# Tuning a nanobody against a Nocardioides anti-sigma factor

The target is an anti-sigma regulatory factor (Ser/Thr protein kinase) from Nocardioides.

Target sequence: MQSLSVPPEADRVRLPFEVSSVTAARGFVTDELEARGAARHVVEDANIVVGELVMNAVRHGRPHDDGTIEVAWVLLDGALRFSVCDGGQVDRLEASMPSATSFGGRGLAMVERLCGAWGYDTSAGTRVVADIPAAG

Starting nanobody, numbered sequentially along the chain: QVQLQESGGGLVQAGGSLRLSCAASGSPISIYTMDWDRQAPGKQRELVATISRSGRTYYADSVKGRFTISRDNAKNTVYLQMNSLKPEDTAVYYCNASRFSYGGGPLDYWGQGTQVTVSS

Modelled complex:
């Protein structure tokens, strides 16, 4: 699976490396989607994906040196692109996603079901990027 | 490359207010997420507030309801309004501008900081 890129037009924020940042990330994404008139089910699907990706990062990743996790988002041609990046190197995707063997496995299955595309890059921490359909 | 200069720090009594400014040059702030971070003596730097390119905000729990971040893209300046100040808010406050490069990596630019001291 090829990694998706995050373009310069994306919003990027740093959030604390904490479970509470799931709510903050969802808030940013919800505000963006509602500002663009997205349907309720699009907002609901996006909140599921954002929650799974951010929770996975805080449960299985590690913070950046400043104690934060990075999230980013941008609307691209009928999809919301969401990125989460932690500060740690992971040995393999399954290790950073051990949730694939229990609730996290259901979480990744949910991401795969709801997203048109997703990918990851471990060259500088673990970055997971997903495209959530937001058209119509 | 953006250069950032903070100002507006100083000594203030508990319960008082200060307004910090972060003046940017070299690049328009409209293309950056802007943050305020702070670092108290002997502690690690912590995120205080952020404002996205579209104007959406996030605040650390310790300052929520007391601090307000804002941006004025026309003046190329970001502000932090700090009300109901507490001694625990004593720190050096830093401005940050961040975005993604065309190569896909994150870019961060930091100011030099301004001291805020809150006396009891």
């Amino acid at each position: 699976m090829q990694s998706l890129s995050v373009p310069p037009e994306a919003d990027r924020v740093r959030l604390p490396f904490e479970v509470s940042s799931v709510t903050a990330a969802r808030g940013f994404v919800t505000d963006e989607l509602e500002a663009r008139g997205a349907a309720r089910h699009v907002v609901e699907d996006a909140n599921i994906v954002v929650g799974e990706l951010v929770m996975n990062a805080v449960r299985h990743g590690r913070p950046h040196d400043d104690g934060t996790i990075e999230v980013a988002w941008v609307l691209l041609d009928g999809a919301l692109r969401f990125s989460v990046c932690d500060g740690g190197q992971v040995d393999r995707l399954e290790a950073s996603m051990p949730s694939a063997t229990s609730f996290g496995g259901r979480g990744l299955a949910m991401v795969e079901r709801l997203c048109g595309a997703w990918g990851y890059d471990t060259s500088a921490g673990t970055r997971v990027v997903a495209d959530i359909p937001a058209a119509g | 490359q953006v250069q950032l200069q903070e100002s507006g720090g100083g000594l203030v009594q508990a319960g008082g207010s200060l307004r910090l400014s972060c003046a940017a040059s070299g690049s328009p702030i409209s293309i950056y997420t802007m943050d305020w971070d702070r670092q108290a003596p002997g502690k690690q730097r912590e995120l205080v507030a952020t404002i996205s390119r579209s104007g959406r905000t996030y605040y650390a729990d310790s300052v929520k309801g007391r601090f307000t971040i804002s941006r004025d893209n026309a003046k190329n300046t970001v502000y932090l309004q700090m009300n109901s100040l507490k001694p625990e808010d004593t720190a050096v406050y830093y401005c940050n501008a961040s975005r993604f490069s065309y190569g896909g990596g994150p870019l961060d630019y930091w100011g030099q900081g301004t001291q805020v001291t809150v006396s009891s």

Every structure and binding effect described here is a computational prediction, not a measurement.

## CDR2 and the target's acidic patches

The first variant combines Arg53Lys in CDR2 with Ser101Gly in CDR3. Arg53 rests against target Glu9 and hydrogen-bonds to its backbone, while its own backbone bonds to target Asp11. Ser101 only grazes target Pro8.

Predicted affinity is higher, and this variant becomes the current lead. Lys53 keeps the Glu9 bond and forms a salt bridge with Asp11, binder Ser54 gains a hydrogen bond to target Glu32, and Gly101 stays peripheral. The added polar contacts may explain the gain, though neither mutation is tested alone.

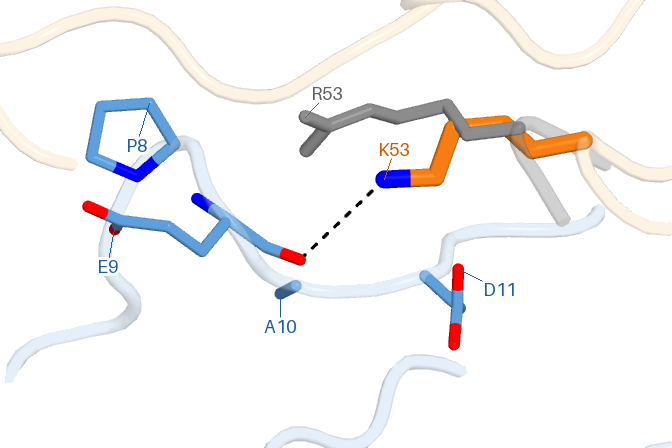
Arg53Lys beside target Glu9 and Asp11, with the old side chain gray, the new one orange and target residues blue. Only one of the repeated predictions is pictured each time, with dashes for its possible hydrogen bonds; the text goes by what most predictions agree on, which may be fewer bonds.

Next come Arg56Val, Tyr58Phe and Phe100Tyr. Arg56 lies along a target helix at Gly27 and Phe28 and forms a salt bridge with its Asp31. Tyr58 covers target Leu15, Pro16, Ala24 and Phe28, and Phe100 sits against target Val6, Arg12, Ala72 and Arg127.

The variant is predicted to bind worse and is dropped. Phe58 keeps the same neighbors and Tyr100 adds hydrogen bonds to target Glu70 and Arg127, but Val56 reaches only Phe28. The salt bridges from binder positions 56 and 53 both disappear, which may outweigh the new bonds.

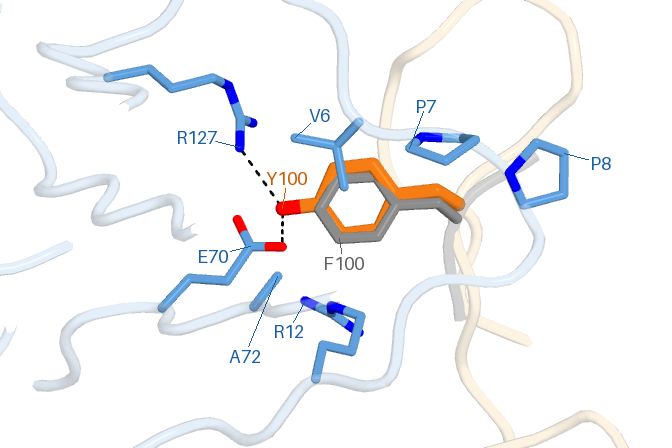
Phe100Tyr among target Val6, Arg12, Glu70 and Arg127.

Another variant carries Pro28Ser, Arg56Tyr and Asp108Arg. Pro28 has no stable target contact, Arg56 pairs with target Asp31, and Asp108 pairs with target Arg12.

This combination is predicted to bind better, so all three mutations enter the current lead. Tyr56 spreads across target Phe28, Asp31, Glu32 and Trp73, hydrogen-bonding to both the side chain and backbone of Glu32. Arg108 leans on target Arg14, close to the like charges of that residue and Arg12. The tyrosine's broad fit plausibly compensates for lost salt bridges, but its share is not isolated.

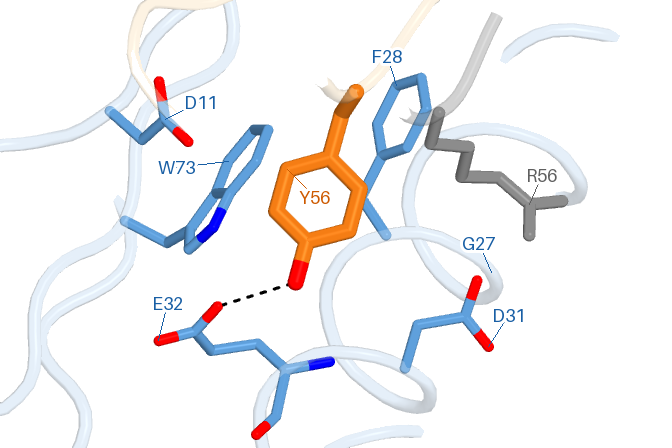
Arg56Tyr against target Phe28, Asp31, Glu32 and Trp73.

## The aromatic contacts of CDR3 and CDR2

Phe100Tyr returns, now with Pro106Glu. In the current lead, Phe100 contacts target Val6, Ala10, Arg12, Glu70, Ala72 and Arg127, while Pro106 skims the same area.

Predicted affinity is essentially unchanged, and neither mutation is kept. Tyr100 again bonds to Glu70 and Arg127, and Glu106 makes a salt bridge with Arg12. Polar groups must give up water to pair, which may cancel the benefit here.

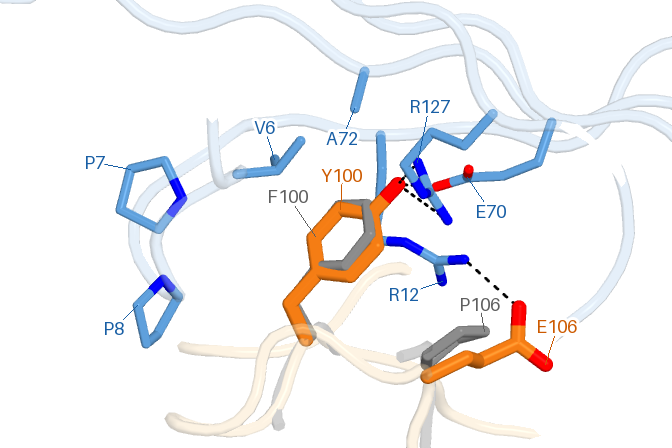
Phe100Tyr and Pro106Glu near target Arg12, Glu70 and Arg127.

Thr57Ala, Tyr58Lys and Phe100Ile are tried together. Thr57 brushes target Phe28, Tyr58 covers target Leu15, Pro16 and Ala24, and Phe100 occupies the patch around target Ala72.

Predicted affinity is far lower, and the current lead stands. The variant cannot be placed reliably on the target, so there are no new contacts to interpret. Putting a charged lysine on a hydrophobic patch is one plausible cause.

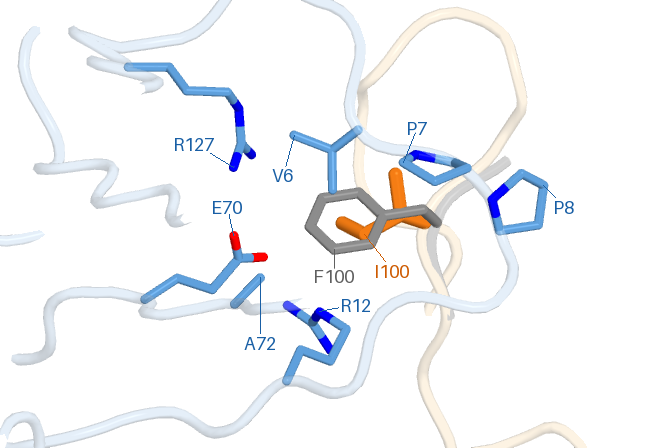
Phe100Ile laid onto the earlier design's pose, near target Val6, Arg12 and Ala72.

## Along the target strand from Asp11 to Pro16

The next mutations are Asp35Asn, Ser52Arg and Tyr56Leu. Asp35 forms a salt bridge with target Arg14, Ser52 hydrogen-bonds to target Asp11, and Tyr56 holds the target helix at Glu32.

This variant is predicted to bind much worse and is discarded, again without a trustworthy model of the complex. Removing a charge partner, crowding a small residue's site and losing the tyrosine's hydrogen bonds could each contribute.

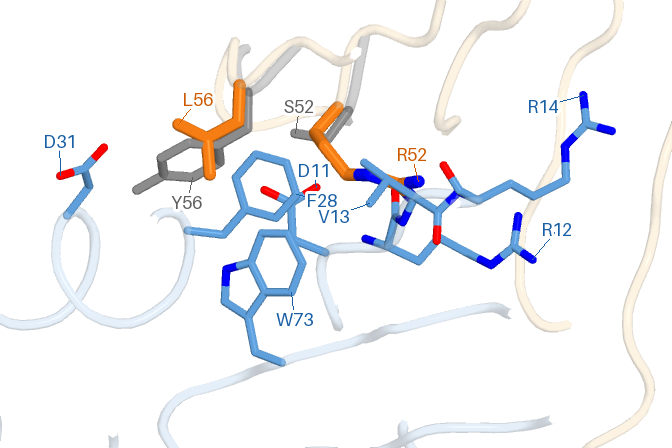
Tyr56Leu and Ser52Arg laid onto the earlier design's pose, near target Asp11, Phe28 and Trp73.

Asp35Ser arrives with Gly101Asn and Arg108Ile. Asp35 and Arg108 both contact target Arg14, by salt bridge and packing respectively, while Gly101 grazes target Pro8.

Predicted affinity falls sharply, so the current lead stays. Ser35 and Ile108 hardly reach Arg14, and Asn101 finds no lasting partner. A loosened hold on that arginine is the likely cost.

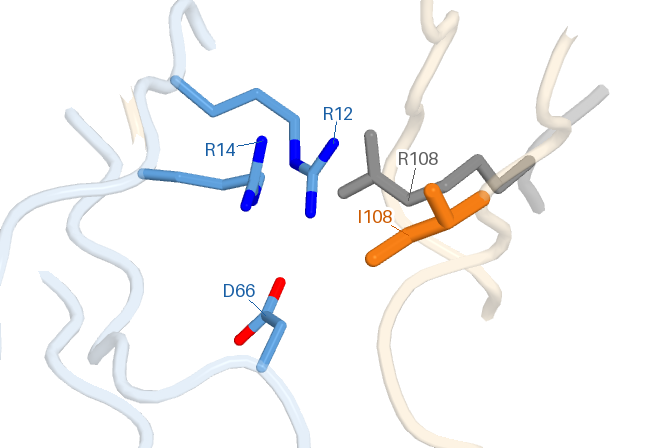
Arg108Ile near target Arg12, Arg14 and Asp66.

Asp35Ser is then combined with Lys53Leu and Tyr56Phe. The outgoing residues make polar contacts with target Arg14, the Glu9 backbone and Glu32, respectively.

The result is far lower predicted affinity, and nothing is kept. Ser35 offers Arg14 a hydrogen bond in place of a salt bridge. Leu53 and Phe56 still lie against the target, but their side chains cannot hydrogen-bond. Weaker polar anchoring probably matters, though this variant cannot show which site matters most.

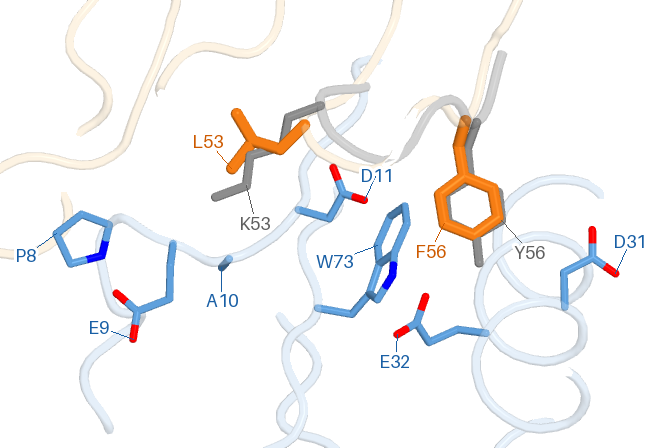
Tyr56Phe and Lys53Leu with target Glu9, Asp11, Glu32 and Trp73.

Tyr58Thr, Ser98Thr and Phe100Ile each introduce a branched side chain. Tyr58 covers the patch at target Leu15, Ser98 hydrogen-bonds to target Arg12, and Phe100 spans target residues including Arg12, Ala72 and Arg127.

The trio is predicted to bind far worse and is set aside. Thr58 touches target Leu15 and Phe28 but loses Pro16 and Ala24. Thr98 meets Arg12 without the bond, and Ile100 reaches only target Val6, Pro8 and Arg12. The smaller side chains seem unable to cover what the rings did.

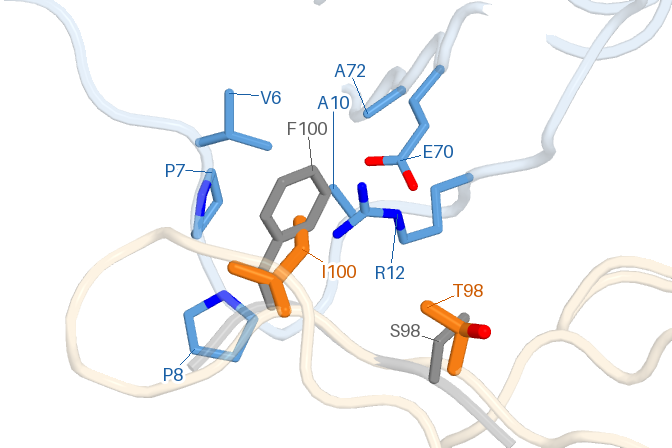
Phe100Ile and Ser98Thr beside target Val6, Pro8 and Arg12.

Within CDR2, a variant makes Ser52Asn, Lys53Gln and Thr57Gly. Ser52 bonds to target Asp11, Lys53 engages target Glu9 and Asp11, and Thr57 lightly touches target Phe28.

Predicted affinity is much lower, leaving the current lead in place. Asn52 retains the Asp11 bond, but Gln53 nearly loses contact. Binder Ser54 loses its backbone bond to Asp11, and binder Tyr56 its bonds to target Glu32, suggesting that the whole loop sits differently.

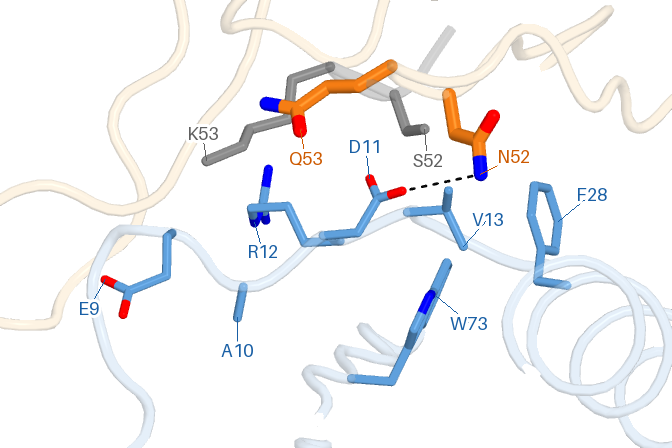
Lys53Gln and Ser52Asn near target Glu9, Asp11 and Phe28.

Ser52Asn is next paired with Arg108Asp, which restores the starting residue. Ser52 bonds to target Asp11, and Arg108 lies against target Arg14, near Arg12.

The pair is predicted to bind much worse and is not retained. Asp108 regains its salt bridge with Arg12, and Asn52 contacts target Asp11 and Phe28, yet binder Lys53 and Ser54 lose their backbone bonds to Asp11. Both Asn52 variants disturb this network, hinting that position 52 needs to stay small.

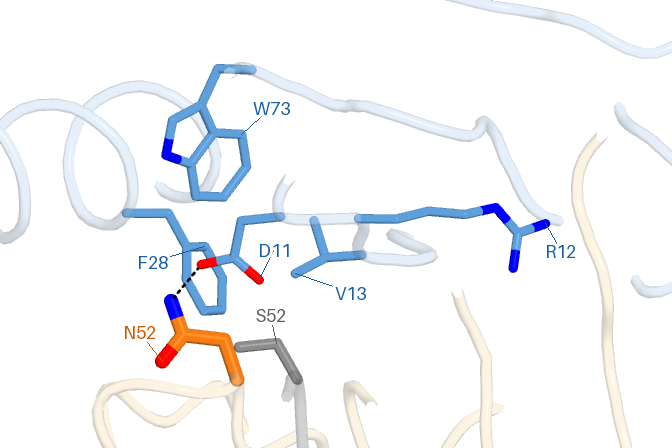
Ser52Asn beside target Asp11, Val13 and Phe28.

## The CDR3 loop and its neighbors

Phe100Tyr and Pro106Glu now appear with Leu107Pro. Phe100 occupies its patch around target Arg12 and Ala72, Pro106 skims the edge of it, and Leu107 has no persistent target contact.

Predicted affinity is higher, and the current lead takes all three. Tyr100 now rests on target Pro8 and bonds to Arg12 through its backbone, while Glu106 and Pro107 make no stable contact. Binder Ser98 loses its Arg12 bond, and binder Arg108 is no longer close to that positive charge. Because the other two mutations together were neutral, Leu107Pro makes the difference in this background, probably by reshaping the loop through proline's restricted backbone.

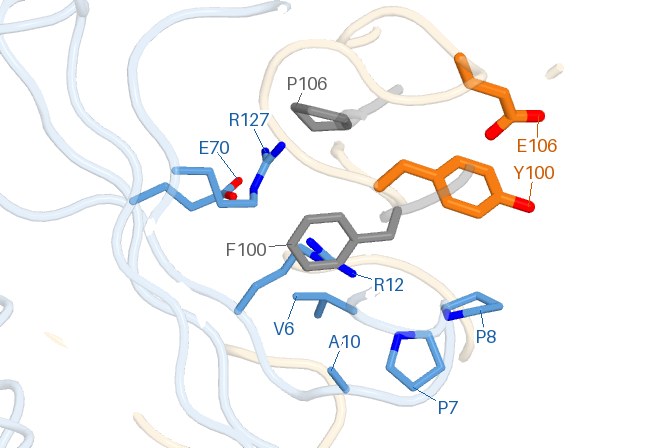
Phe100Tyr and Pro106Glu with target Pro8, Arg12 and Arg127.

Tyr56Phe, Arg99Lys and Gly101Glu follow. Tyr56 hydrogen-bonds to target Glu32, the backbone of Arg99 bonds to target Arg12, and Gly101 grazes target Arg12 and Glu70.

Predicted affinity drops steeply, and the variant is rejected. Phe56 still lies on the helix but lacks the hydroxyl for bonding to Glu32. Lys99 loses the Arg12 bond, and Glu101 has no steady partner. Both Phe56 variants fare badly, consistent with a useful hydroxyl, although each carries other mutations.

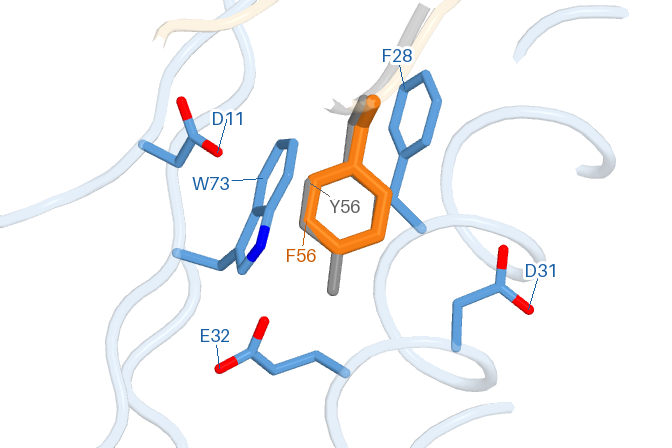
Tyr56Phe against target Phe28, Glu32 and Trp73.

The next variant has Thr50Ser, Thr57Ser and Tyr102His. Thr50 sits on target Val13, and Thr57 brushes target Phe28. Tyr102 nestles among target His64, Ile69, Glu70 and Cys85, bonding to Thr68 and, through its backbone, to Arg127.

It is predicted to bind worse, so the current lead holds. His102 touches target His64 and Ala124 and makes backbone bonds to Glu70 and Arg127, but loses the Thr68 bond and much of the packing. Ser50 scarcely reaches Val13. A looser fit at either site could explain the decline.

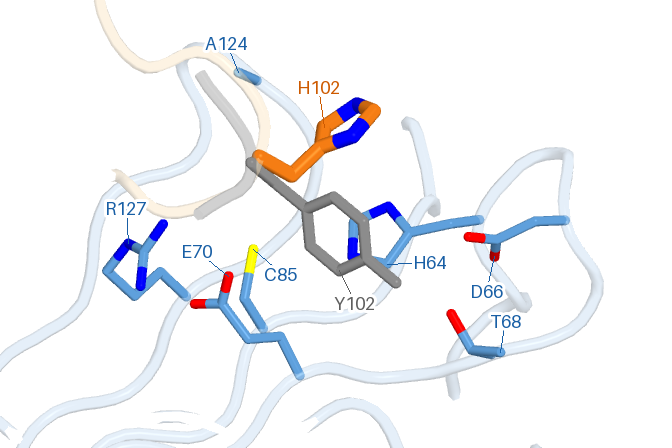
Tyr102His among target His64, Thr68, Glu70 and Ala124.

## The target's Glu9 and His64 loops

Ile31Gly is tried with Lys53Leu. Ile31 makes no regular target contact, while Lys53 hydrogen-bonds to the backbone of target Pro8, Glu9 and Ala10.

Predicted affinity stays about the same, and the current lead is unchanged. Leu53 loses those bonds but still rests on Glu9 and keeps its own backbone bond to target Asp11. Gly31 remains unengaged. The lysine's charged tip thus appears dispensable here, which points toward Asp35Ser or Tyr56Phe as the trouble in the earlier Leu53 variant.

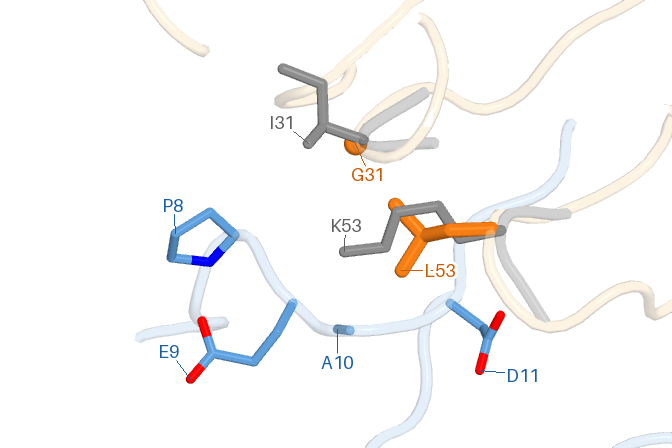
Lys53Leu and Ile31Gly, shown with target Pro8 through Asp11.

Gly101Lys, Tyr102Val and Arg108Lys all alter CDR3. Gly101 skims target Arg12 and Glu70, Tyr102 fills the site beside target His64, and Arg108 leans on target Arg14.

This variant is predicted to bind far worse and is dropped. Lys108 gains a salt bridge with target Asp66, but Val102 merely grazes target Val6, and Lys101 has no stable contact. Binder Asn96 and Arg99 also lose their bonds to target Arg14 and Arg12. Vacating the tyrosine's site is a likely cause, perhaps compounded by replacing a flexible glycine.

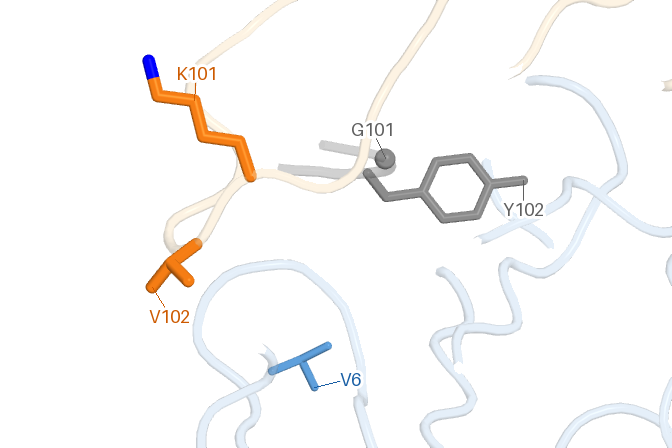
Tyr102Val and Gly101Lys near target Val6, with the old binder laid onto the new pose.

## What this target wants from a binder

The best design carries Pro28Ser, Arg53Lys, Arg56Tyr, Phe100Tyr, Ser101Gly, Pro106Glu, Leu107Pro and Asp108Arg. Its predicted affinity is far higher than the starting nanobody's, and its interface is modelled with confidence.

Final sequence: QVQLQESGGGLVQAGGSLRLSCAASGSSISIYTMDWDRQAPGKQRELVATISKSGYTYYADSVKGRFTISRDNAKNTVYLQMNSLKPEDTAVYYCNASRYGYGGGEPRYWGQGTQVTVSS

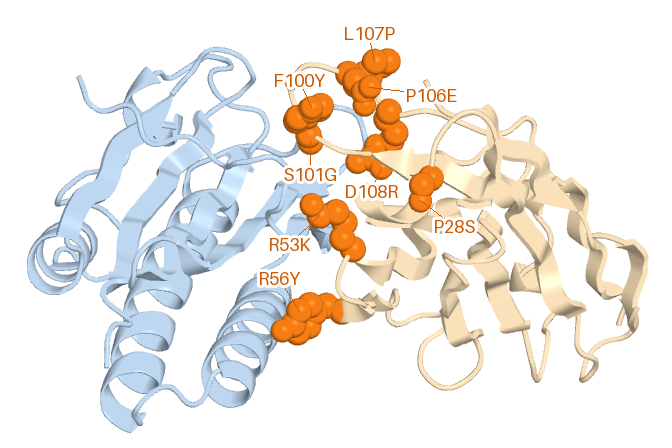
The whole final complex, with the target pale blue, the binder pale orange and side chains that differ from the start as orange spheres.

The predictions favor a binder that grips the target strand from Asp11 to Pro16. Acidic binder residues at 35 and 37 pair with target Arg14, binder Thr50 covers target Val13, and a small serine at 52 appears to let the CDR2 backbone bond to target Asp11. Binder position 53 seems more tolerant, provided its backbone bond survives.

Around that strand, the predictions favor aromatic binder residues: Tyr56 with its hydroxyl on target Glu32, Tyr58 over target Leu15, Pro16 and Ala24, a ring at 100, and Tyr102 beside target His64 and Thr68. Binder Pro107 appears to help through loop shape, and Gly101 may do the same.

The changes to avoid, judging mostly from combined mutations, are shrinking those rings, neutralizing binder Asp35 and enlarging binder Ser52. An extra salt bridge is no guarantee of higher predicted affinity, especially when packing or backbone hydrogen bonds are lost along the way.